The binder covers a largely hydrophobic β-sheet surface, edged by loops and a few charged side chains, on an ATP synthase F1 complex delta/epsilon subunit N-terminal domain-containing protein from unclassified Candidatus Omnitrophota. It is a 72-residue minibinder that meets this surface with two helices, loops and a strand. Nothing here is measured: both the structures and the effects on binding are computational predictions.

Target sequence: MAEYRPTFKIAIMTPEALLYQNEVESVFITGDLGEYELMPYHYPVLGILAQGNIIINWREVVPVKFGILKFFANDCIILVEELERIRAKKEKKEVDIVIDEDSKV

Starting binder: SPEELEEKQAELFADLVKFDPDGPLPTWDELFSAARELVRKSREEGKSLSPDTQLVLVRNPDGSFRFELADQ

The predicted pose of the binder on its target:
């Protein structure tokens, strides 16, 4: 049995695919519209992500061009219309080269 | 999985429509069109869309959807 650190569920999806699903300790949202952190037992949130990042467990970064986030009852659902350069949901090594805009390479 | 995807989408879509819970749910295109419009308006007017801003989804008379700020 793992240590008892509280977690909440997260799912990130497009119309075609469930891109990520896990139990996490923290999701930090950054972007043009503001910054905030979701933790277990956070109050309900309906938010919009524009040109920002989803930072999972203070470590994994998922860049998002546009998305809608709902947090309720320890369950977080993020709908993304478009991810930065990973529409085909590439392997993790491709994610490491994601560019927050159509930059230099 | 396709089943998990459909379940998660249904959960979110069902909770979004405040004023007409028995009416048709928005499509992905309708939902994101409403979200983009709200963001565009907010940036033009200088309004904030922070987490402290309560959002509601409202159905227009023509069947489309829009987001509104529930508590200004």
């Amino acid at each position: 049995m793992a240590e008892y650190r509280p977690t909440f569920k997260i799912a990130i999806m497009t119309p075609e695919a469930l891109l990520y699903q896990n139990e996490v300790e923290s999701v930090f949202i950054t972007g043009d519209l503001g910054e905030y952190e979701l933790m277990p037992y956070h109050y309900p949130v309906l938010g919009i992500l524009a040109q920002g990042n989803i930072i999972i467990n203070w470590r994994e970064v998922v860049p998002v061009k546009f998305g809608i986030l709902k947090f309720f009852a320890n369950d977080c659902i993020i709908l993304v219309e478009e991810l930065e350069r990973i529409r085909a949901k590439k392997e993790k090594k491709e994610v490491d080269i994601v560019i927050d805009e159509d930059s230099k390479v | 999985s396709p089943e998990e995807l459909e379940e998660k989408q249904a959960e979110l879509f069902a909770d979004l429509v405040k004023f007409d819970p028995d009416g048709p749910l928005p499509t992905w295109d309708e939902l994101f069109s409403a979200a983009r419009e709200l963001v565009r308006k907010s940036r033009e007017e200088g309004k904030s869309l922070s987490p402290d801003t309560q959002l509601v989804l409202v159905r227009n008379p023509d069947g489309s959807f829009r987001f509104e700020l529930a508590d200004q």

Each step modifies the best design so far and is compared with it. Substituted residues always belong to the binder, and the partners they touch to the target.

## Step 1: L5V+L31Y+F32V

Binder Leu5 rests on target Met13 and Ala17, Leu31 on Ile68, and Phe32 across Phe66 to Ile68 and Leu79 to Glu81. The variant ranks far lower and cannot be placed reliably on the target. Losing the broad Phe32 ring is a plausible cause, though the substitutions cannot be separated.

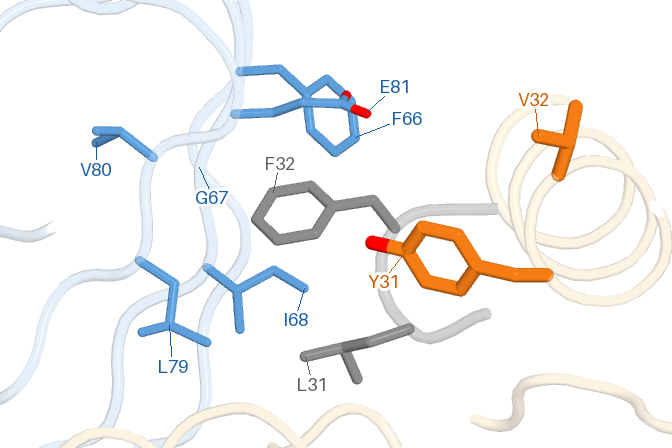
F32V+L31Y, overlaid on the earlier pose, with old side chains gray, new ones orange, and target residues including Phe66, Ile68 and Leu79 blue. Here and below, any dashes link polar atoms that lie close in one sampled model; some don't hold up in repeat predictions, and the text doesn't count them.

## Step 2: K8H+A35K+R36Y

Lys8 touches target Ala11 and Met13, Ala35 sits against Ile48, Phe66 and Ile68, and Arg36 leans on Phe66 while pairing with Glu81. The set is predicted to be deleterious. No dependable pose emerges, perhaps because Lys35 brings bulk and charge to a hydrophobic patch and Tyr36 cannot form the salt bridge.

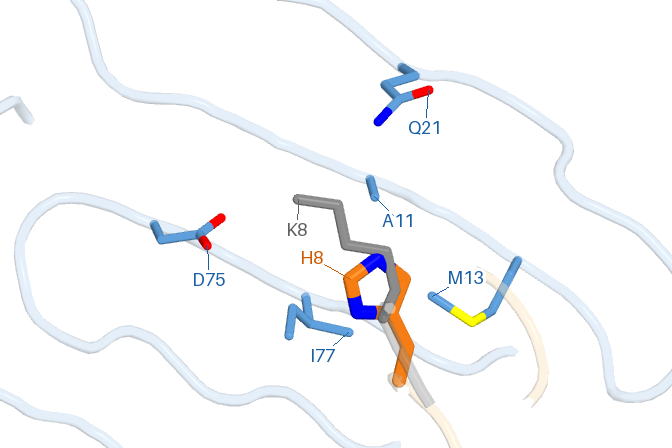
K8H beside target Ala11, Met13 and Asp75.

## Step 3: K8L+L16S+L55M

Lys8 lies on target Ala11 and Met13, Leu16 on Leu46, and Leu55 on Leu46 and Ile48. Replacing them is predicted to be neutral. Met55 makes a backbone hydrogen bond with Leu46, while Leu8 keeps only Met13 and Ser16 hardly reaches the target, so gains and losses may cancel.

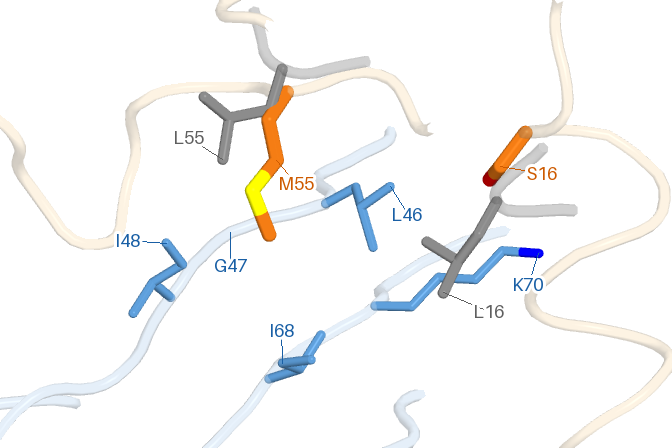
L55M+L16S near target Leu46, Ile48 and Lys70.

## Step 4: F32I+V39I+L55F

Phe32 spans the patch around target Ile68 and Leu79, Val39 meets Leu33, Ile48 and Phe66, and Leu55 meets Leu46 and Ile48. This variant is predicted to bind worse. Ile32 retains only Phe66 and Ile39 only Leu33, a loss of coverage that Phe55's backbone bond to Leu46 apparently cannot offset.

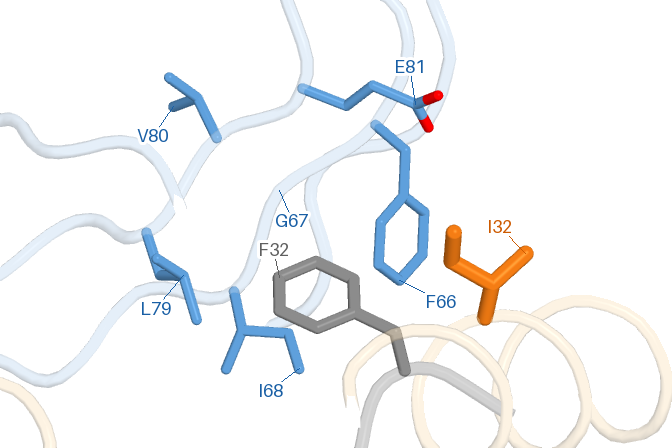
F32I against target Phe66, Ile68 and Leu79.

## Step 5: Q9N+W28F+F32H

Gln9 grazes target Met13 to Pro15, Trp28 covers that stretch and Leu79, and Phe32 occupies the adjoining patch. The result is inferior by the score. Asn9 stays peripheral, Phe28 shifts toward Val80 and Glu81, and His32 holds only Phe66 and Glu81. A polar ring probably suits this greasy surface poorly.

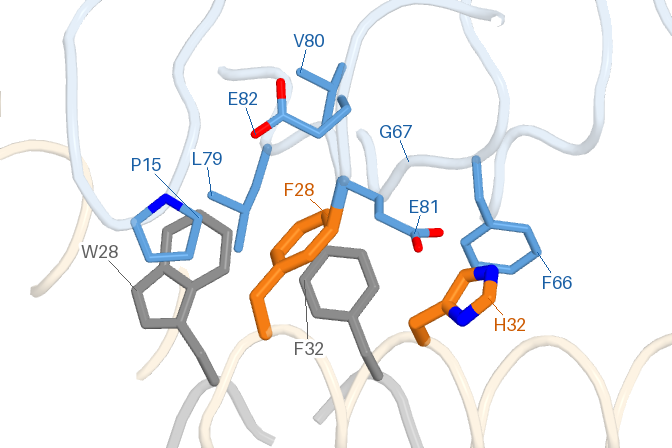
F32H+W28F with target Pro15, Phe66, Leu79 and Glu81.

## Step 6: L5Y+W28V+R43K

Leu5 contacts target Met13 and Ala17, Trp28 lies over Met13 to Pro15 and Leu79, and Arg43 pairs with Asp32. The ranking is essentially unchanged. Tyr5 hydrogen-bonds to the backbone of Thr14 and Pro15, Val28 keeps Pro15 and Leu79, and Lys43 has no lasting partner. The tryptophan and the salt bridge seem dispensable, unless Tyr5 compensates for them.

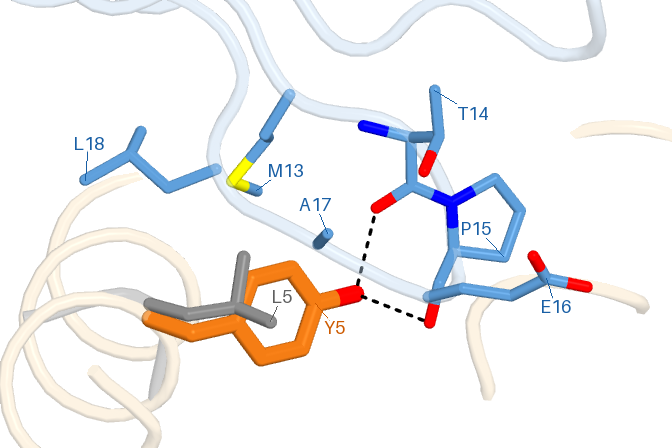
L5Y along target Met13 to Leu18.

## Step 7: F32H+L49I+S50H

Phe32 covers target Ile68, Leu79 and their neighbours, while Leu49 touches Leu33 and Ser50 brushes it. The combination ranks lower. Ile49 keeps Leu33 and His50 finds no stable contact. His32 hydrogen-bonds to Glu81 but again leaves Ile68 and Leu79, which looks like a poor trade.

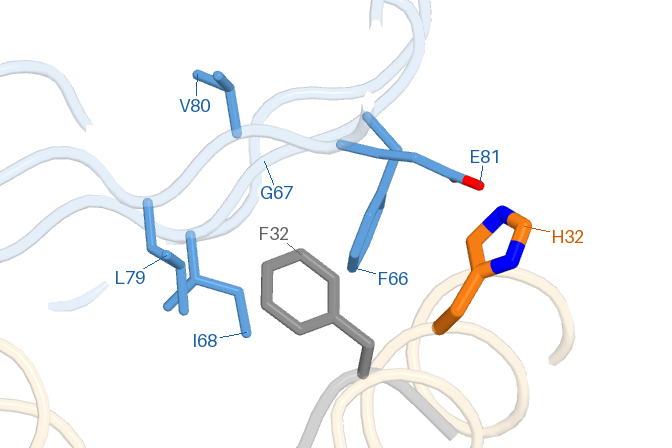
F32H near target Phe66, Ile68 and Glu81.

## Step 8: L12F+L55V

Leu12 sits among target Lys70, Ile77 and Leu79, and Leu55 against Leu46 and Ile48. The pair is predicted to bind far better and replaces the starting design as the best design so far.

Phe12 now reaches Ile68 too, and the backbone of binder residues 11, 12 and 14 hydrogen-bonds to target Lys70, which gives up its salt bridge with binder Asp15. Val55 keeps its predecessor's partners and adds a backbone bond to Leu46. The ring probably fills its site more fully, and β-branched valine suits a strand, but neither can be credited alone.

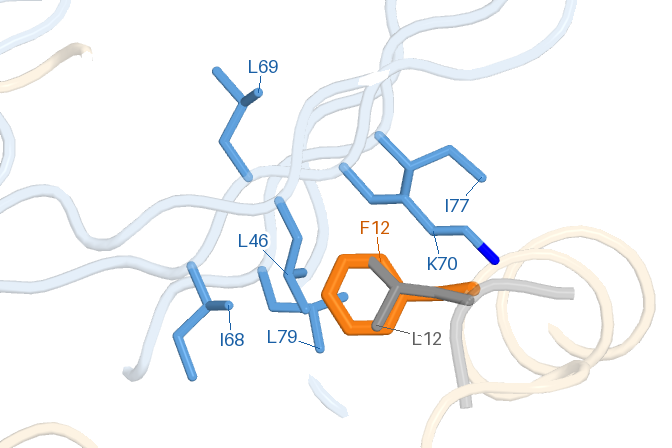
L12F among target Ile68, Lys70, Ile77 and Leu79.

## Step 9: K8V+E11R+D52G

Lys8 now touches target Met13 and pairs with Asp75, Glu11 lies near that same acid, and Asp52 rests on Tyr36. The variant ranks higher and is carried forward.

Val8 nestles against Ala11, Leu18 and Ile77. Arg11 takes over the Asp75 salt bridge and lies on Ile77, although it approaches the positive Lys9. Gly52 makes little contact. The gain may come from better hydrophobic packing together with relief of the repulsion between acids.

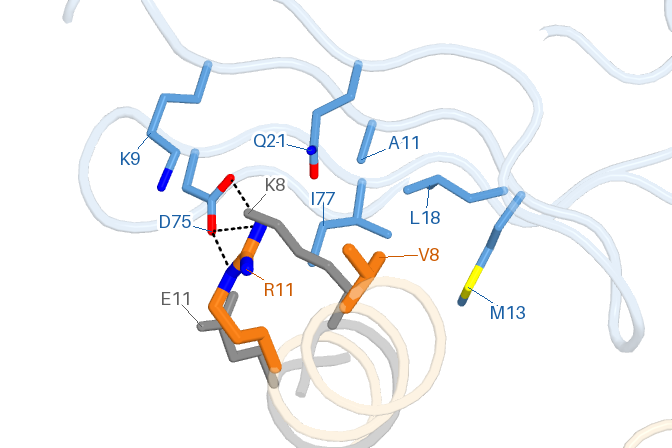
K8V+E11R with target Lys9, Leu18, Asp75 and Ile77.

## Step 10: E4D+R11E+P51A

Glu4 skims target Leu18 and Gln21, Arg11 pairs with Asp75, and Pro51 fits against Ile29, Leu33, Gly34 and Tyr36. Together the substitutions are predicted to be deleterious. Asp4 remains marginal, Glu11 faces Asp75 with a like charge, and Ala51 only grazes the surface. Lost proline packing and charge repulsion could both contribute.

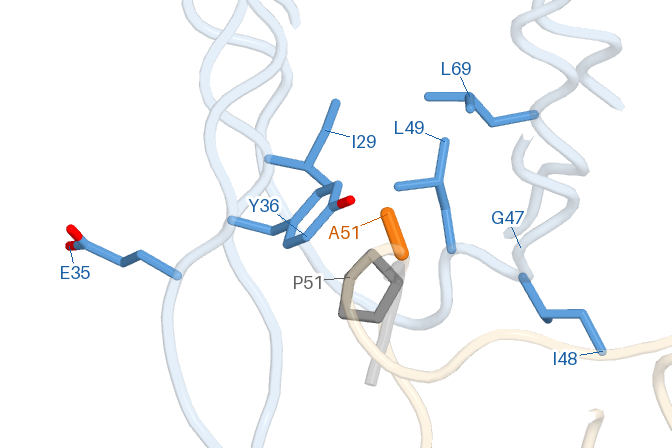
P51A near target Ile29, Tyr36 and Ile48.

## Step 11: E4Q+F12W+F32W

Glu4 is at the fringe by target Leu18, Phe12 contacts Met13, Ile68, Lys70, Ile77 and Leu79, and Phe32 currently lies on Leu79 to Glu81. Predicted binding is worse. Gln4 and Trp12 keep the same partners and Trp32 adds Phe66 to Ile68. Although binder Gln54 loses a hydrogen bond to target Leu46, the contacts do not clearly explain the decline.

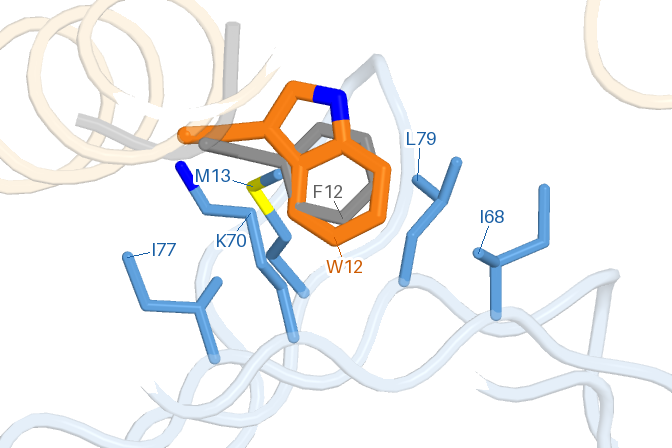
F12W among target Met13, Ile68, Ile77 and Leu79.

## Step 12: W28A+S48P+S50A

Trp28 covers target Met13, Pro15 and Leu79, Ser48 has no regular partner, and Ser50 brushes Leu33 and Ile48. This set is superior by the score and becomes the best design so far.

Ala28 keeps only Pro15, Pro48 gains Leu33, and Ala50 stays marginal. Binder Leu31 and Phe32 both settle onto target Ile68. Removing the bulky indole may let the second helix seat better, while proline may steady the loop.

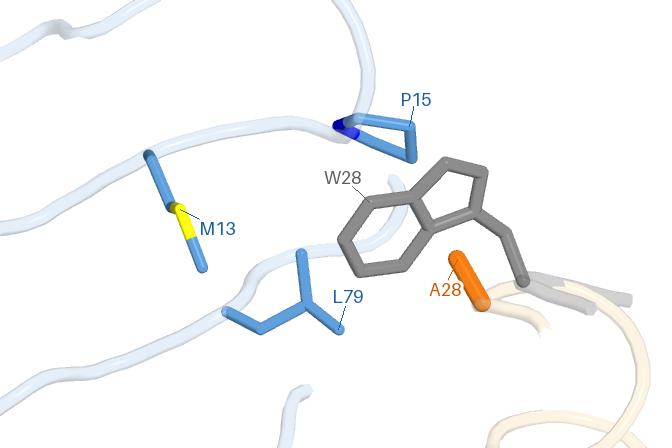
W28A beside target Met13, Pro15 and Leu79.

## Step 13: R11A+F12Y+A28K

Arg11 engages target Asp75, Ile77 and Lys70, Phe12 fills the adjacent hydrophobic site, and Ala28 touches Pro15. The variant ranks far lower. Ala11 loses nearly all contact, and Tyr12 hydrogen-bonds to the Ile68 backbone but loses its packing there and its bond to Lys70. Lys28 still reaches Pro15, so the damage more likely lies in the first helix.

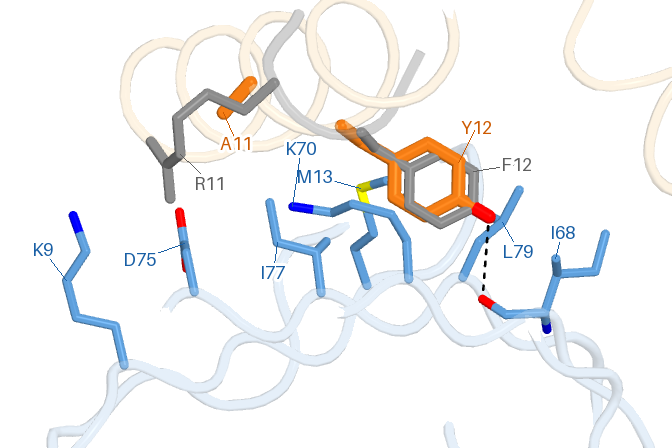
F12Y+R11A with target Ile68, Lys70, Asp75 and Ile77.

## Step 14: V8A+R11E+Q54F

Val8 contacts target Ala11, Met13, Leu18 and Ile77, Arg11 pairs with Asp75, and Gln54 touches Val45 and hydrogen-bonds to Tyr43. The predicted effect is neutral, and the set is not kept. Ala8 withdraws and Glu11 forfeits the salt bridge, but Phe54 spreads over Tyr36, His42, Val45 and Leu46. Either the new ring compensates, or Val8 and Arg11 matter less than their contacts suggest.

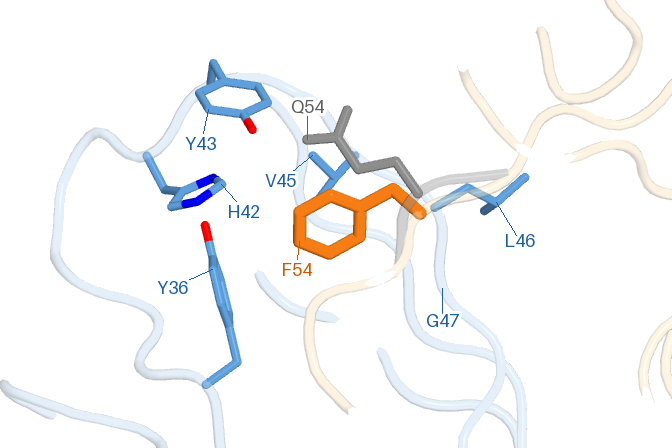
Q54F against target Tyr36, His42, Tyr43 and Val45.

## Step 15: R36K+P51I+F67K

Arg36 engages target Phe66 and Glu81, Pro51 lies against Ile29, Thr30 and Leu33 to Glu35, and binder Phe67 covers Leu46, Ile48 and Ile68. The variant is predicted to bind far worse.

Lys36 preserves the arginine's contacts, but Ile51 touches only Tyr36 and Lys67 disengages. Binder Phe12 and Ala14 also lose their backbone bonds to target Lys70. Lost hydrophobic packing at positions 51 and 67 is the likeliest explanation.

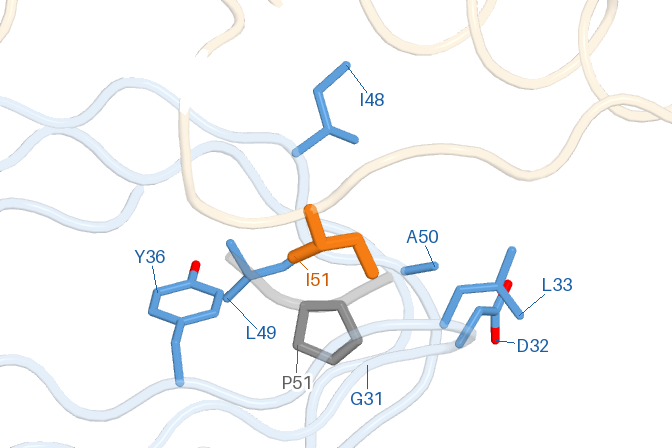
P51I near target Leu33, Tyr36 and Ile48.

## Step 16: F12L+L38F+V55K

Phe12 reaches from target Met13 to Ile68, Leu38 touches Ile48, and Val55 runs along Leu46 to Ile48. The result is inferior by the score. Leu12 no longer presses on Ile68 or Lys70, Phe38 keeps Ile48, and Lys55 gains a salt bridge to Asp32 while shedding hydrophobic contact. Binder Leu31 and Ala35 also leave target Ile68, suggesting that the new charge pair cannot repay the lost packing.

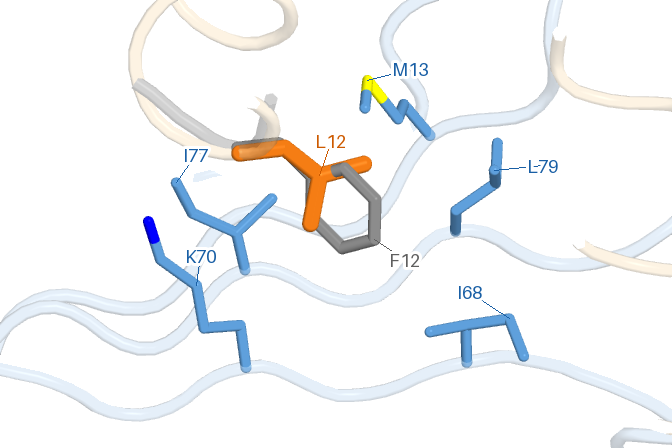
F12L among target Met13, Ile68, Lys70 and Leu79.

## Step 17: L5Y+R11Y+A35F

Leu5 lies on target Met13 and Glu16 to Leu18, Arg11 pairs with Asp75, and Ala35 faces Ile48, Phe66 and Ile68. The set is predicted to be strongly deleterious, and no trustworthy pose is found. Since Tyr5 is tolerated in step 6, suspicion falls on crowding by Phe35, possibly compounded by the change at position 11.

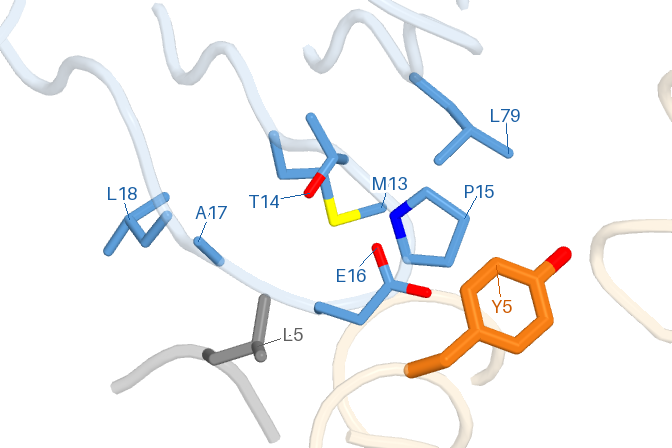
L5Y, overlaid on the earlier pose, beside target Met13 to Leu18.

## What this target wants

The best design overall comes from step 12. It carries K8V+E11R+L12F+W28A+S48P+S50A+D52G+L55V, ranks far higher than the start, and has a confidently predicted interface.

Final binder: SPEELEEVQARFFADLVKFDPDGPLPTADELFSAARELVRKSREEGKPLAPGTQVVLVRNPDGSFRFELADQ

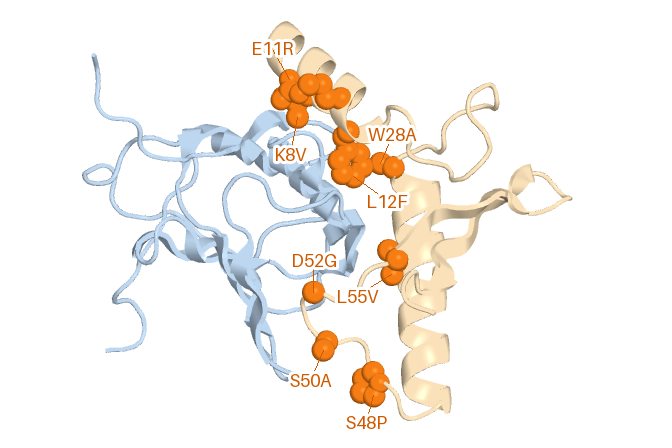
The final complex, with the target pale blue, the binder pale orange, and side chains that differ from the start as orange spheres.

The predictions favor close hydrophobic coverage of target Leu46, Ile48, Phe66, Ile68, Ile77 and Leu79, though each positional preference is inferred from grouped substitutions. Binder Phe12 and Phe32 appear to carry the centre: every set replacing either ranks lower, whether the newcomer is smaller, larger or more polar. Around them, the favored design has small alanines at 28 and 35, Phe67 on the same hydrophobic surface, and Val55 bonded backbone to backbone with target Leu46.

At the edges, the predictions favor binder Pro48 and Pro51 against target Leu33, and backbone hydrogen bonds to target Lys70. Binder Val8 and Arg11 suit the surface around target Ile77 and Asp75, though neither looks indispensable. The models argue against bulky side chains at binder position 35, lysine at 55 or 67, removal of Pro51, and trading central hydrophobic packing for a new hydrogen bond or salt bridge.